# Mutating a nanobody against ascorbate-specific phosphotransferase enzyme IIB

The target is the bacterial ascorbate-specific phosphotransferase enzyme IIB component.

Target sequence: MKIMAVCGSGLGSSFMMEMNIKKVLAKLGVEAEVSHTDLSSVVADDADLFVMAKDIAASSNVPKEKLIVVKNIVGLAEFEEKLTAYFNQ

Starting nanobody: EVQLVESGGGLVQPGGSLRLSCAASGFTGPGYYLGWFRQAPGQEREFVAWILIIGGKTYYSDSAKGRFTISRDNAKNTVYLQMNSLKPEDTGVYFCAKRTLLIRDLNEASSWGQGTQVTVSS

This is the structural model for those sequences.
Amino acid sequence: MKIMAVCGSGLGSSFMMEMNIKKVLAKLGVEAEVSHTDLSSVVADDADLFVMAKDIAASSNVPKEKLIVVKNIVGLAEFEEKLTAYFNQ
Amino acid sequence: EVQLVESGGGLVQPGGSLRLSCAASGFTGPGYYLGWFRQAPGQEREFVAWILIIGGKTYYSDSAKGRFTISRDNAKNTVYLQMNSLKPEDTGVYFCAKRTLLIRDLNEASSWGQGTQVTVSS
Repeated sequence: MKIMAVCGSGLGSSFMMEMNIKKVLAKLGVEAEVSHTDLSSVVADDADLFVMAKDIAASSNVPKEKLIVVKNIVGLAEFEEKLTAYFNQ
Repeated sequence: EVQLVESGGGLVQPGGSLRLSCAASGFTGPGYYLGWFRQAPGQEREFVAWILIIGGKTYYSDSAKGRFTISRDNAKNTVYLQMNSLKPEDTGVYFCAKRTLLIRDLNEASSWGQGTQVTVSS
């Protein structure tokens, strides 16, 4: 499974999101390839799951089924909550 | 509530083919596996195949590799097991199963169908 963090600008923001995703995956014991990109480079087939900030997600054409929206890209608890819910479907 | 309904079982000669279907309902999204197990008379239920609904990654048991193919039709919320080159030892009840991504054991499922009988005999 491939997970991609998407930011609107700056590699630092998407790298931070990638780090949060990796921390949550390690805690949950889920294996996945995690990467990051910016919104202008997003292709829906490039990953199985996308994680984006709310305003970035609104500008995206990624299908809702493949999309996790976060409000706070630095908040590890929000990433944990939303990834856990997605993986426990 | 999630429901899994199998179809496509039947009687087939050795060397023949069958395609099983599992219609799944009650979803909230594609973040799970659907798959197949089988149980021969007097045997424990054994893993056959999984498909991750998001992204389509597949896993097969050693006995299924090369002869069986799991596939999905997300528009119909249905998965298929194409079984080719069937042998008498493939006889059994085939169960559709669902697994969350949090369950790491390939032999564990969170939901089961009722099963469909497959009989391979001349």

All structures and binding outcomes here are computed predictions, not measurements.

## Gly29 to Leu, Ile54 to Gly

In this mutant, the predicted interaction with the target is weakened. Neither it nor the starting design has a reliable pose, so contacts cannot explain the effect of these CDR1 and CDR2 mutations. The starting design remains the baseline, the best so far.

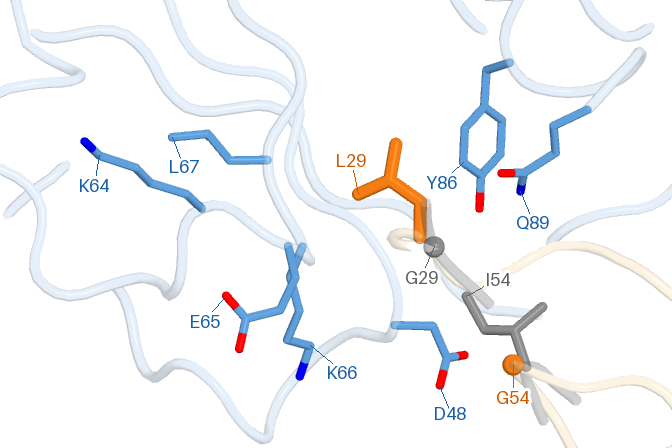
Gly29 to Leu and Ile54 to Gly near target Asp48 and Tyr86, with the old binder laid onto the new pose (old side chains gray, new orange, target blue). Only one of the repeated predictions is pictured each time, with dashes for its possible hydrogen bonds; a bond that most other predictions lack is treated as absent in the text.

## Pro30 to Met, Leu101 to Phe

Predicted affinity improves, and this mutant becomes the baseline. A credible pose emerges: Met30 in CDR1 rests against target Glu65, and its backbone hydrogen-bonds to target Tyr86. Phe101 in CDR3 lies against target Val30 and Phe87, pairing backbones with the latter. Replacing proline frees a backbone NH and phenylalanine adds nonpolar surface, so either could contribute.

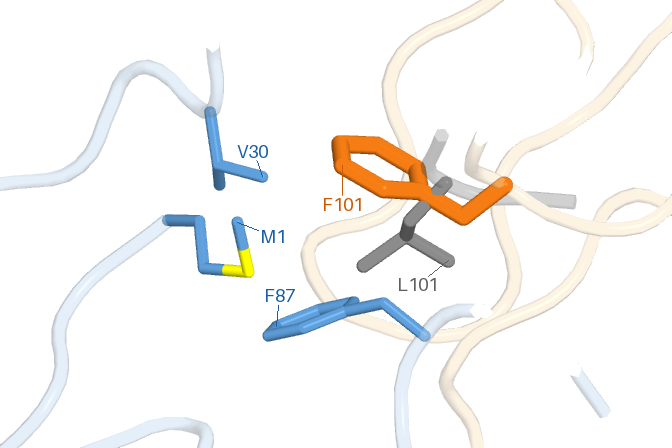
Leu101 to Phe beside target Met1, Val30 and Phe87.

## Met30 to Val, Ile54 to Phe

This binder is predicted to engage the target far less tightly than the baseline does. Met30 had touched target Glu65, and Ile54 target Met1, Asp48 and Leu49, but now no pose is dependable. Valine may lack the reach, or phenylalanine may fit poorly.

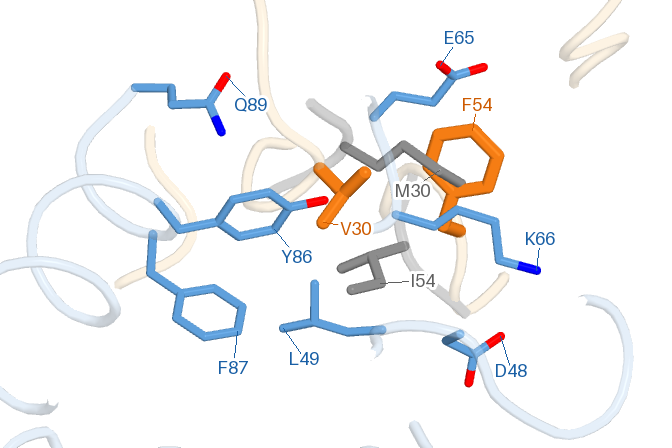
Met30 to Val and Ile54 to Phe, laid onto the earlier pose near target Asp48, Leu49 and Glu65.

## Gly29 to Tyr, Leu102 to Val

Relative to the baseline, computed affinity is sharply lowered, and the pose becomes uncertain. Gly29 only grazed the target, whereas Leu102 packed against target Phe87 and Asn88 and paired backbones with Phe87. Tyrosine could crowd CDR1, and the shorter valine could loosen CDR3.

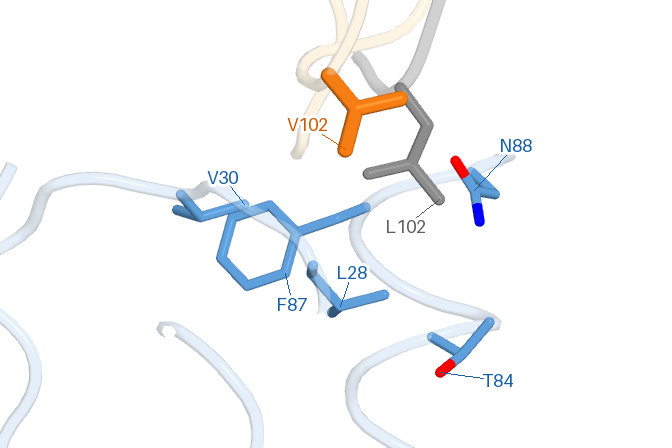
Leu102 to Val near target Leu28, Phe87 and Asn88.

## Gly29 to Ser, Gly55 to Asp

These mutations seem to help predicted binding greatly, and both join the baseline. Where the glycines made only glancing contact, Ser29 now packs against target Tyr86 and hydrogen-bonds to its backbone, and Asp55 does likewise with target Met1. The backbones of binder Thr28 and Ser29 also bond to target Gln89. Short polar side chains appear well suited to this exposed target backbone.

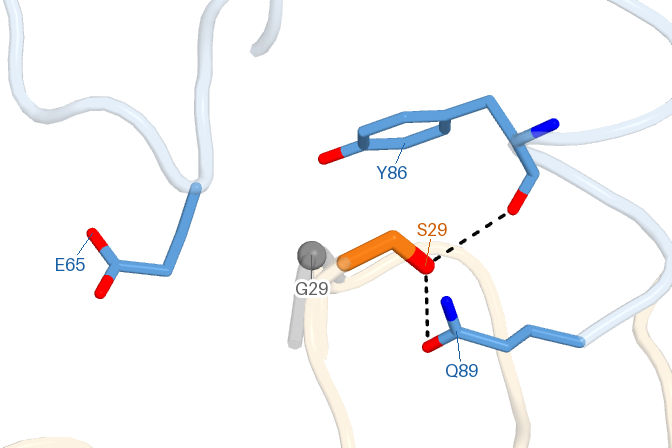
Gly29 to Ser beside target Glu65, Tyr86 and Gln89.

## Thr100 to Ser, Leu106 to Pro

Modelled binding surpasses that of the baseline, so both mutations are kept. Thr100 bonded to the backbone of target Gln89. Ser100 bonds instead to the backbone of target Phe87 and adds a hydrogen bond to target Asn88, perhaps because losing a methyl lets the hydroxyl reorient.

Binder Ile54 and Leu102 also gain contacts with target Phe87, and binder Phe27 with target Gln89. Neither residue at 106 makes lasting contact, though proline might stiffen CDR3.

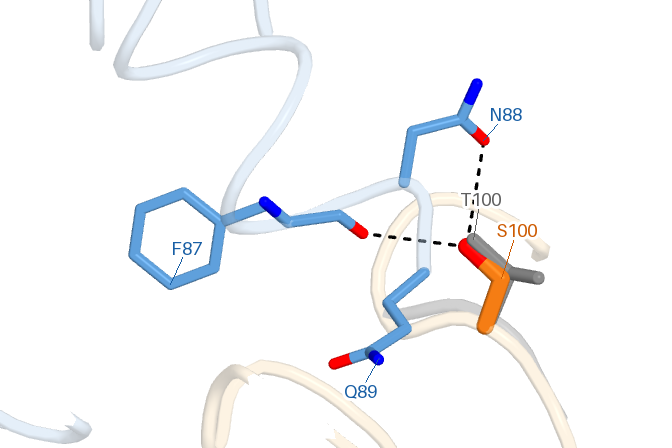
Thr100 to Ser beside target Phe87, Asn88 and Gln89.

## Ser29 to Asp, Lys98 to Arg

Here the predicted interaction is greatly weakened, and the pose changes. Binder residue 29 gives up its bonds to target Tyr86 and Gln89 and lies against target Gly29. Lys98 had bonded to the backbone of target Gln89, but Arg98 finds no stable partner despite keeping the positive charge.

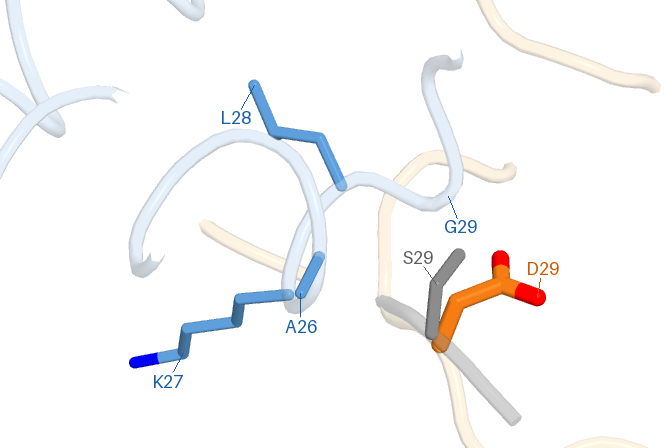
Ser29 to Asp near target Leu28 and Gly29, with the old binder laid onto the new pose.

## Met30 to Phe, Ile54 to Asn

Predicted affinity is severely compromised, and no convincing pose remains. Ile54 had nestled among target Met1, Asp48, Tyr86 and Phe87, largely nonpolar company that probably suits asparagine poorly. A rigid ring may also fail to follow the flexible Met30 along target Glu65.

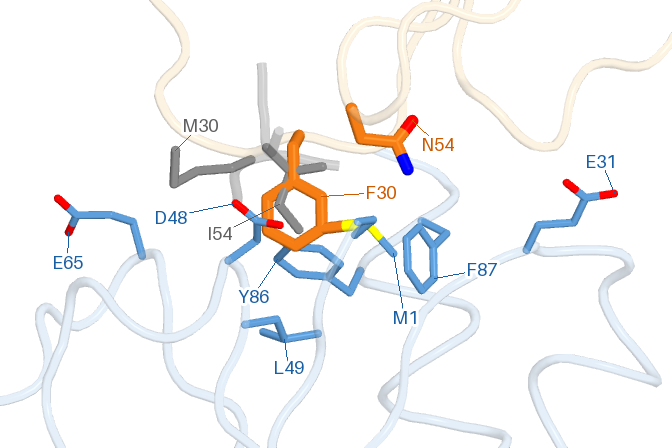
Met30 to Phe and Ile54 to Asn near target Met1, Asp48, Glu65 and Tyr86.

## Ser29 to Gly, Ile103 to Ser

This mutant is expected to bind less tightly than the baseline. Gly29 loses serine's bonds to target Tyr86 and Gln89, and binder Phe27 and Thr28 also let go of Gln89. Residue 103 has no persistent contact in either form, which makes CDR1 the likelier cause.

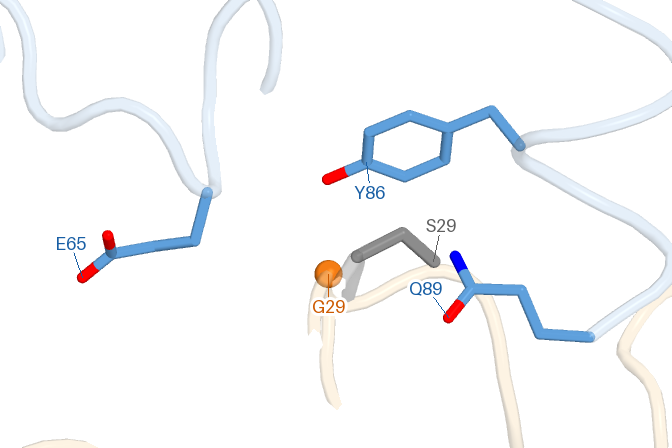
Ser29 to Gly beside target Glu65, Tyr86 and Gln89.

## Met30 to Pro, Ser100 to Gly

Computed affinity falls far below the baseline's. Pro30 touches target Tyr86 but loses the backbone bond to it, consistent with proline's missing NH, and also loses contact with target Glu65. Gly100 gives up serine's bonds to target Phe87 and Asn88, so two loops suffer together.

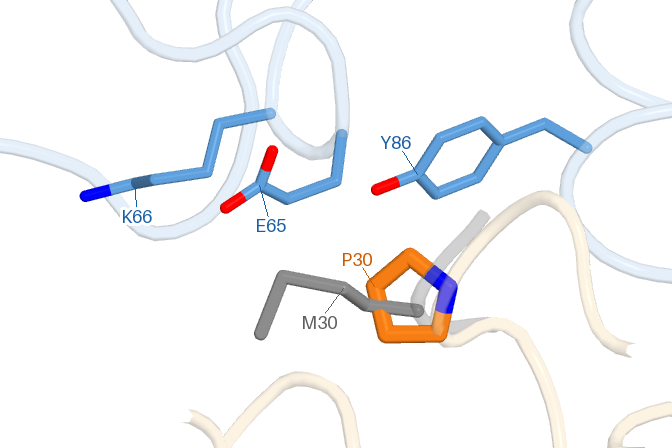
Met30 to Pro beside target Glu65, Lys66 and Tyr86.

## Ser29 to Leu, Lys98 to Leu

This pair seems to hurt predicted binding badly, leaving no trustworthy pose. Ser29 and Lys98 had bonded to the target backbone at Tyr86 and Gln89, respectively. Leucine's side chain cannot form hydrogen bonds, which plausibly explains the loss.

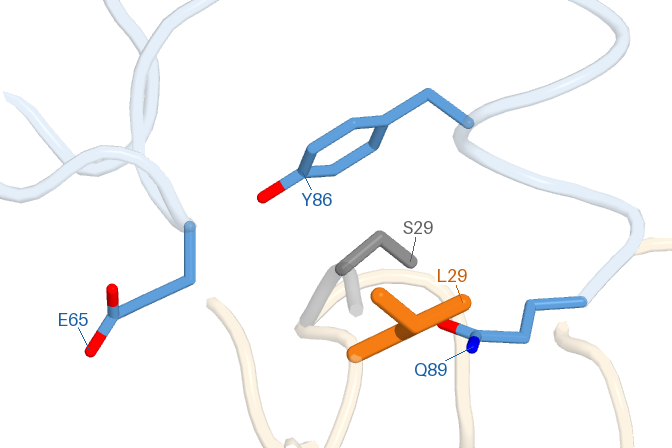
Ser29 to Leu, laid onto the earlier pose near target Glu65, Tyr86 and Gln89.

## Gly31 to Ala, Ile103 to Thr

Modelled binding trails the baseline's. Ala31 packs against target Tyr86 and Phe87, which glycine only skimmed, while residue 103 still lacks steady contact. However, binder Phe27 and Thr28 lose contacts with target Gln89, and Ile54 with target Phe87. The added methyl may gain its packing by displacing its neighbors.

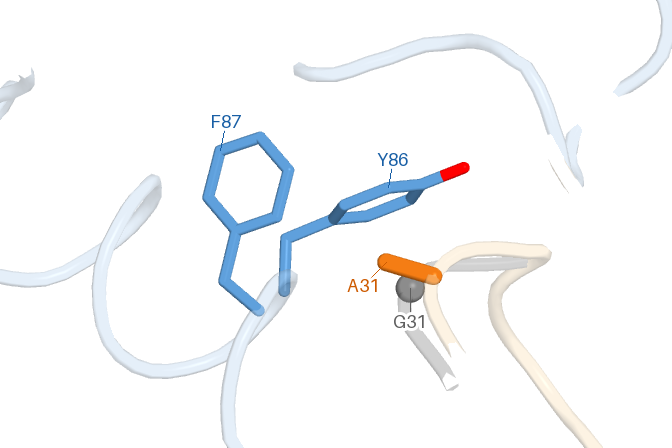
Gly31 to Ala beside target Tyr86 and Phe87.

## Ser29 to Asp, Leu102 to Glu

The predicted interaction is much weaker in this mutant, whose pose is unresolved. Leu102 had lain against target Leu28, Phe87 and Asn88, a mostly nonpolar patch where burying a charge is probably costly. Aspartate also cannot donate a side-chain hydrogen bond as Ser29 can.

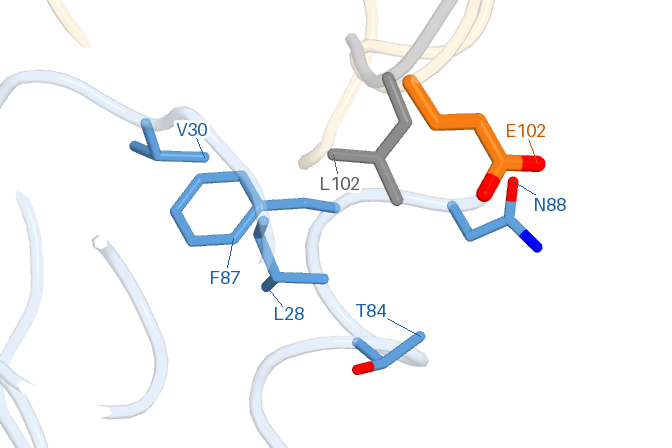
Leu102 to Glu, laid onto the earlier pose near target Leu28, Phe87 and Asn88.

## Ser29 to Gly, Met30 to Pro

Expected affinity is heavily compromised. Gly29 keeps a backbone bond to target Gln89, and Pro30 rests against target Glu65 and Tyr86, but both hydrogen bonds to Tyr86 vanish. The drop exceeds that of the earlier Ser29 to Gly mutant, suggesting that proline adds its own cost.

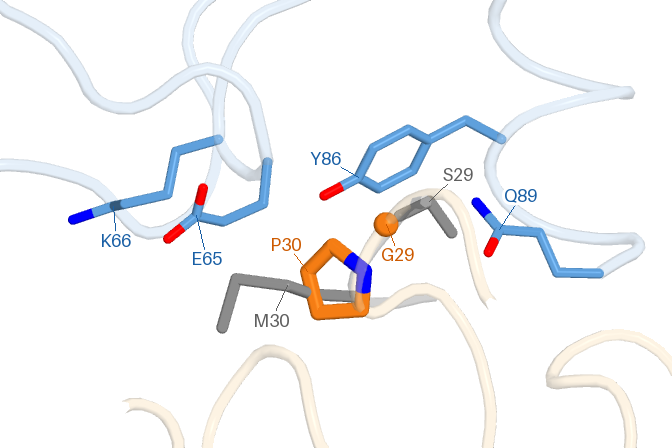
Ser29 to Gly and Met30 to Pro near target Glu65, Tyr86 and Gln89.

## Phe101 to Leu, Arg104 to Lys

This binder is predicted to engage the target more tightly, and it becomes the baseline. Leu101 loses phenylalanine's contact with target Met1 but keeps those with target Val30 and Phe87, including the backbone pairing. Lys104 bonds to the backbone of target Gly29, whereas arginine reached that of target Leu28. Binder Ile54 and Leu102 each lose an interaction with target Phe87, so the contacts do not readily explain the gain.

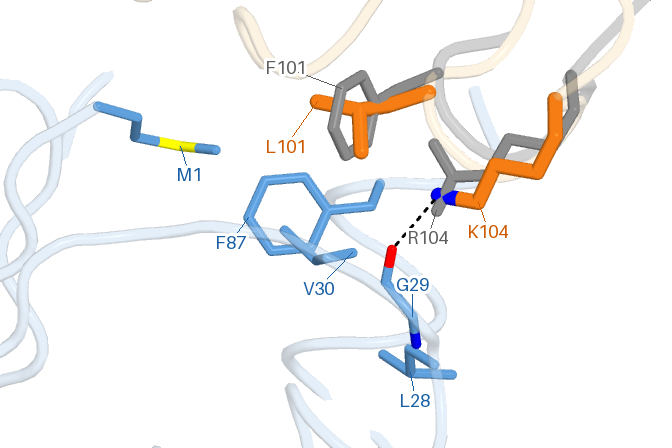
Phe101 to Leu and Arg104 to Lys near target Leu28, Gly29, Val30 and Phe87.

## Thr28 to Lys, Ser29 to Gly

Relative to the new baseline, computed affinity is lowered. Lys28 keeps the backbone bond to target Gln89 but loses threonine's side-chain bond, and Gly29 merely brushes target Tyr86 and Gln89. Losing either hydroxyl could be responsible.

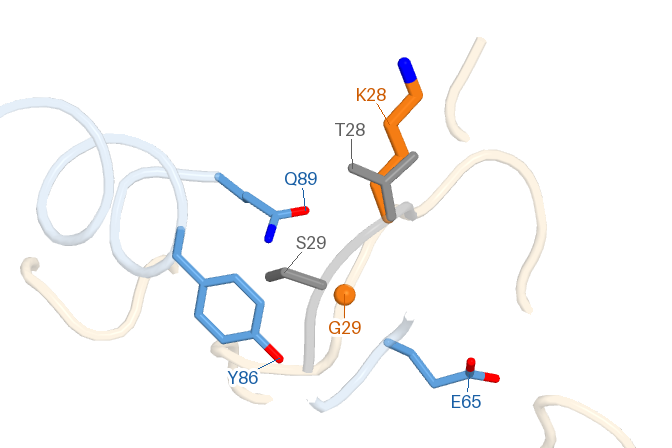
Thr28 to Lys and Ser29 to Gly near target Glu65, Tyr86 and Gln89.

## Ser29 to Asp, Tyr32 to Arg

These mutations seem to hurt predicted binding. Asp29 bonds to target Gln89 but loses serine's bond to the backbone of target Tyr86, and binder Thr28 loses its bonds to Gln89. Residue 32 hardly reaches the target in either form, so aspartate is the likelier cause.

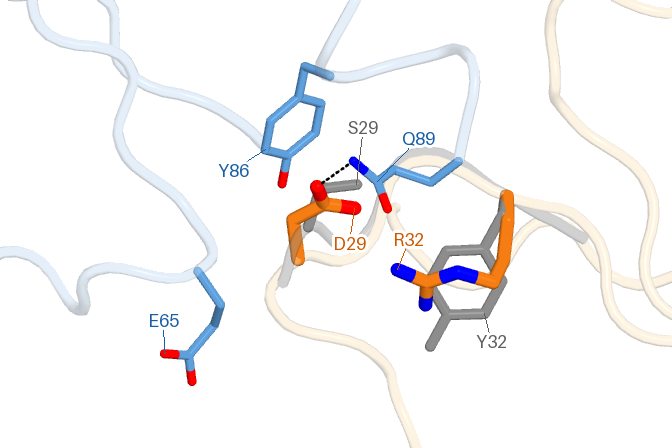
Ser29 to Asp and Tyr32 to Arg near target Glu65, Tyr86 and Gln89.

## The final design

The best design overall is the mutant with Phe101 to Leu and Arg104 to Lys: EVQLVESGGGLVQPGGSLRLSCAASGFTSMGYYLGWFRQAPGQEREFVAWILIIDGKTYYSDSAKGRFTISRDNAKNTVYLQMNSLKPEDTGVYFCAKRSLLIKDPNEASSWGQGTQVTVSS

It is predicted to bind far better than the start. It carries Gly29 to Ser, Pro30 to Met, Gly55 to Asp, Thr100 to Ser, Arg104 to Lys and Leu106 to Pro, with residue 101 back to leucine.

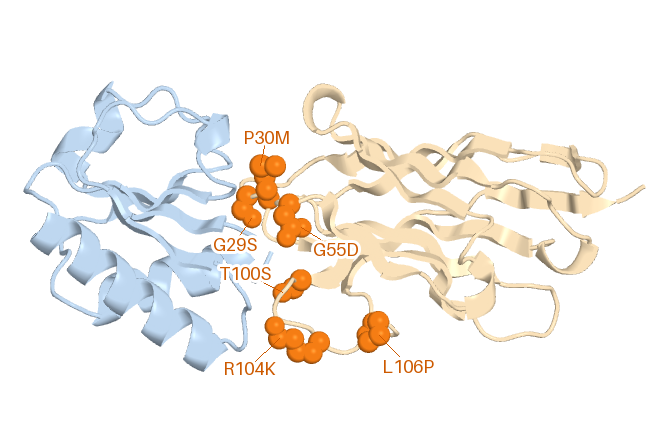
The final complex, with the target pale blue, the binder pale orange and side chains that differ from the start as orange spheres.

## What this target wants from a binder

The predictions favor gripping the target's C-terminal stretch, Tyr86 through Gln89, with hydrogen bonds, many to its backbone. Small hydroxyl side chains suit binder positions 28, 29 and 100, supported by Lys98. Binder Asp55 and Lys104 add bonds to the target backbone at Met1 and Gly29.

Around these bonds, the predictions favor medium-sized nonpolar side chains: flexible Met30 against target Glu65 and Lys66, Ile54 against target Met1 and Tyr86, and Leu101 and Leu102 against target Phe87. Phenylalanine also fits at 101.

Because the mutations come in pairs, each single-position preference is an inference. With that caution, the predictions disfavor replacing binder Ser29 or Lys98, placing proline, valine or phenylalanine at 30, enlarging Gly31, stripping the hydroxyl from 100, putting glycine, asparagine or phenylalanine at 54, and shortening or charging Leu102.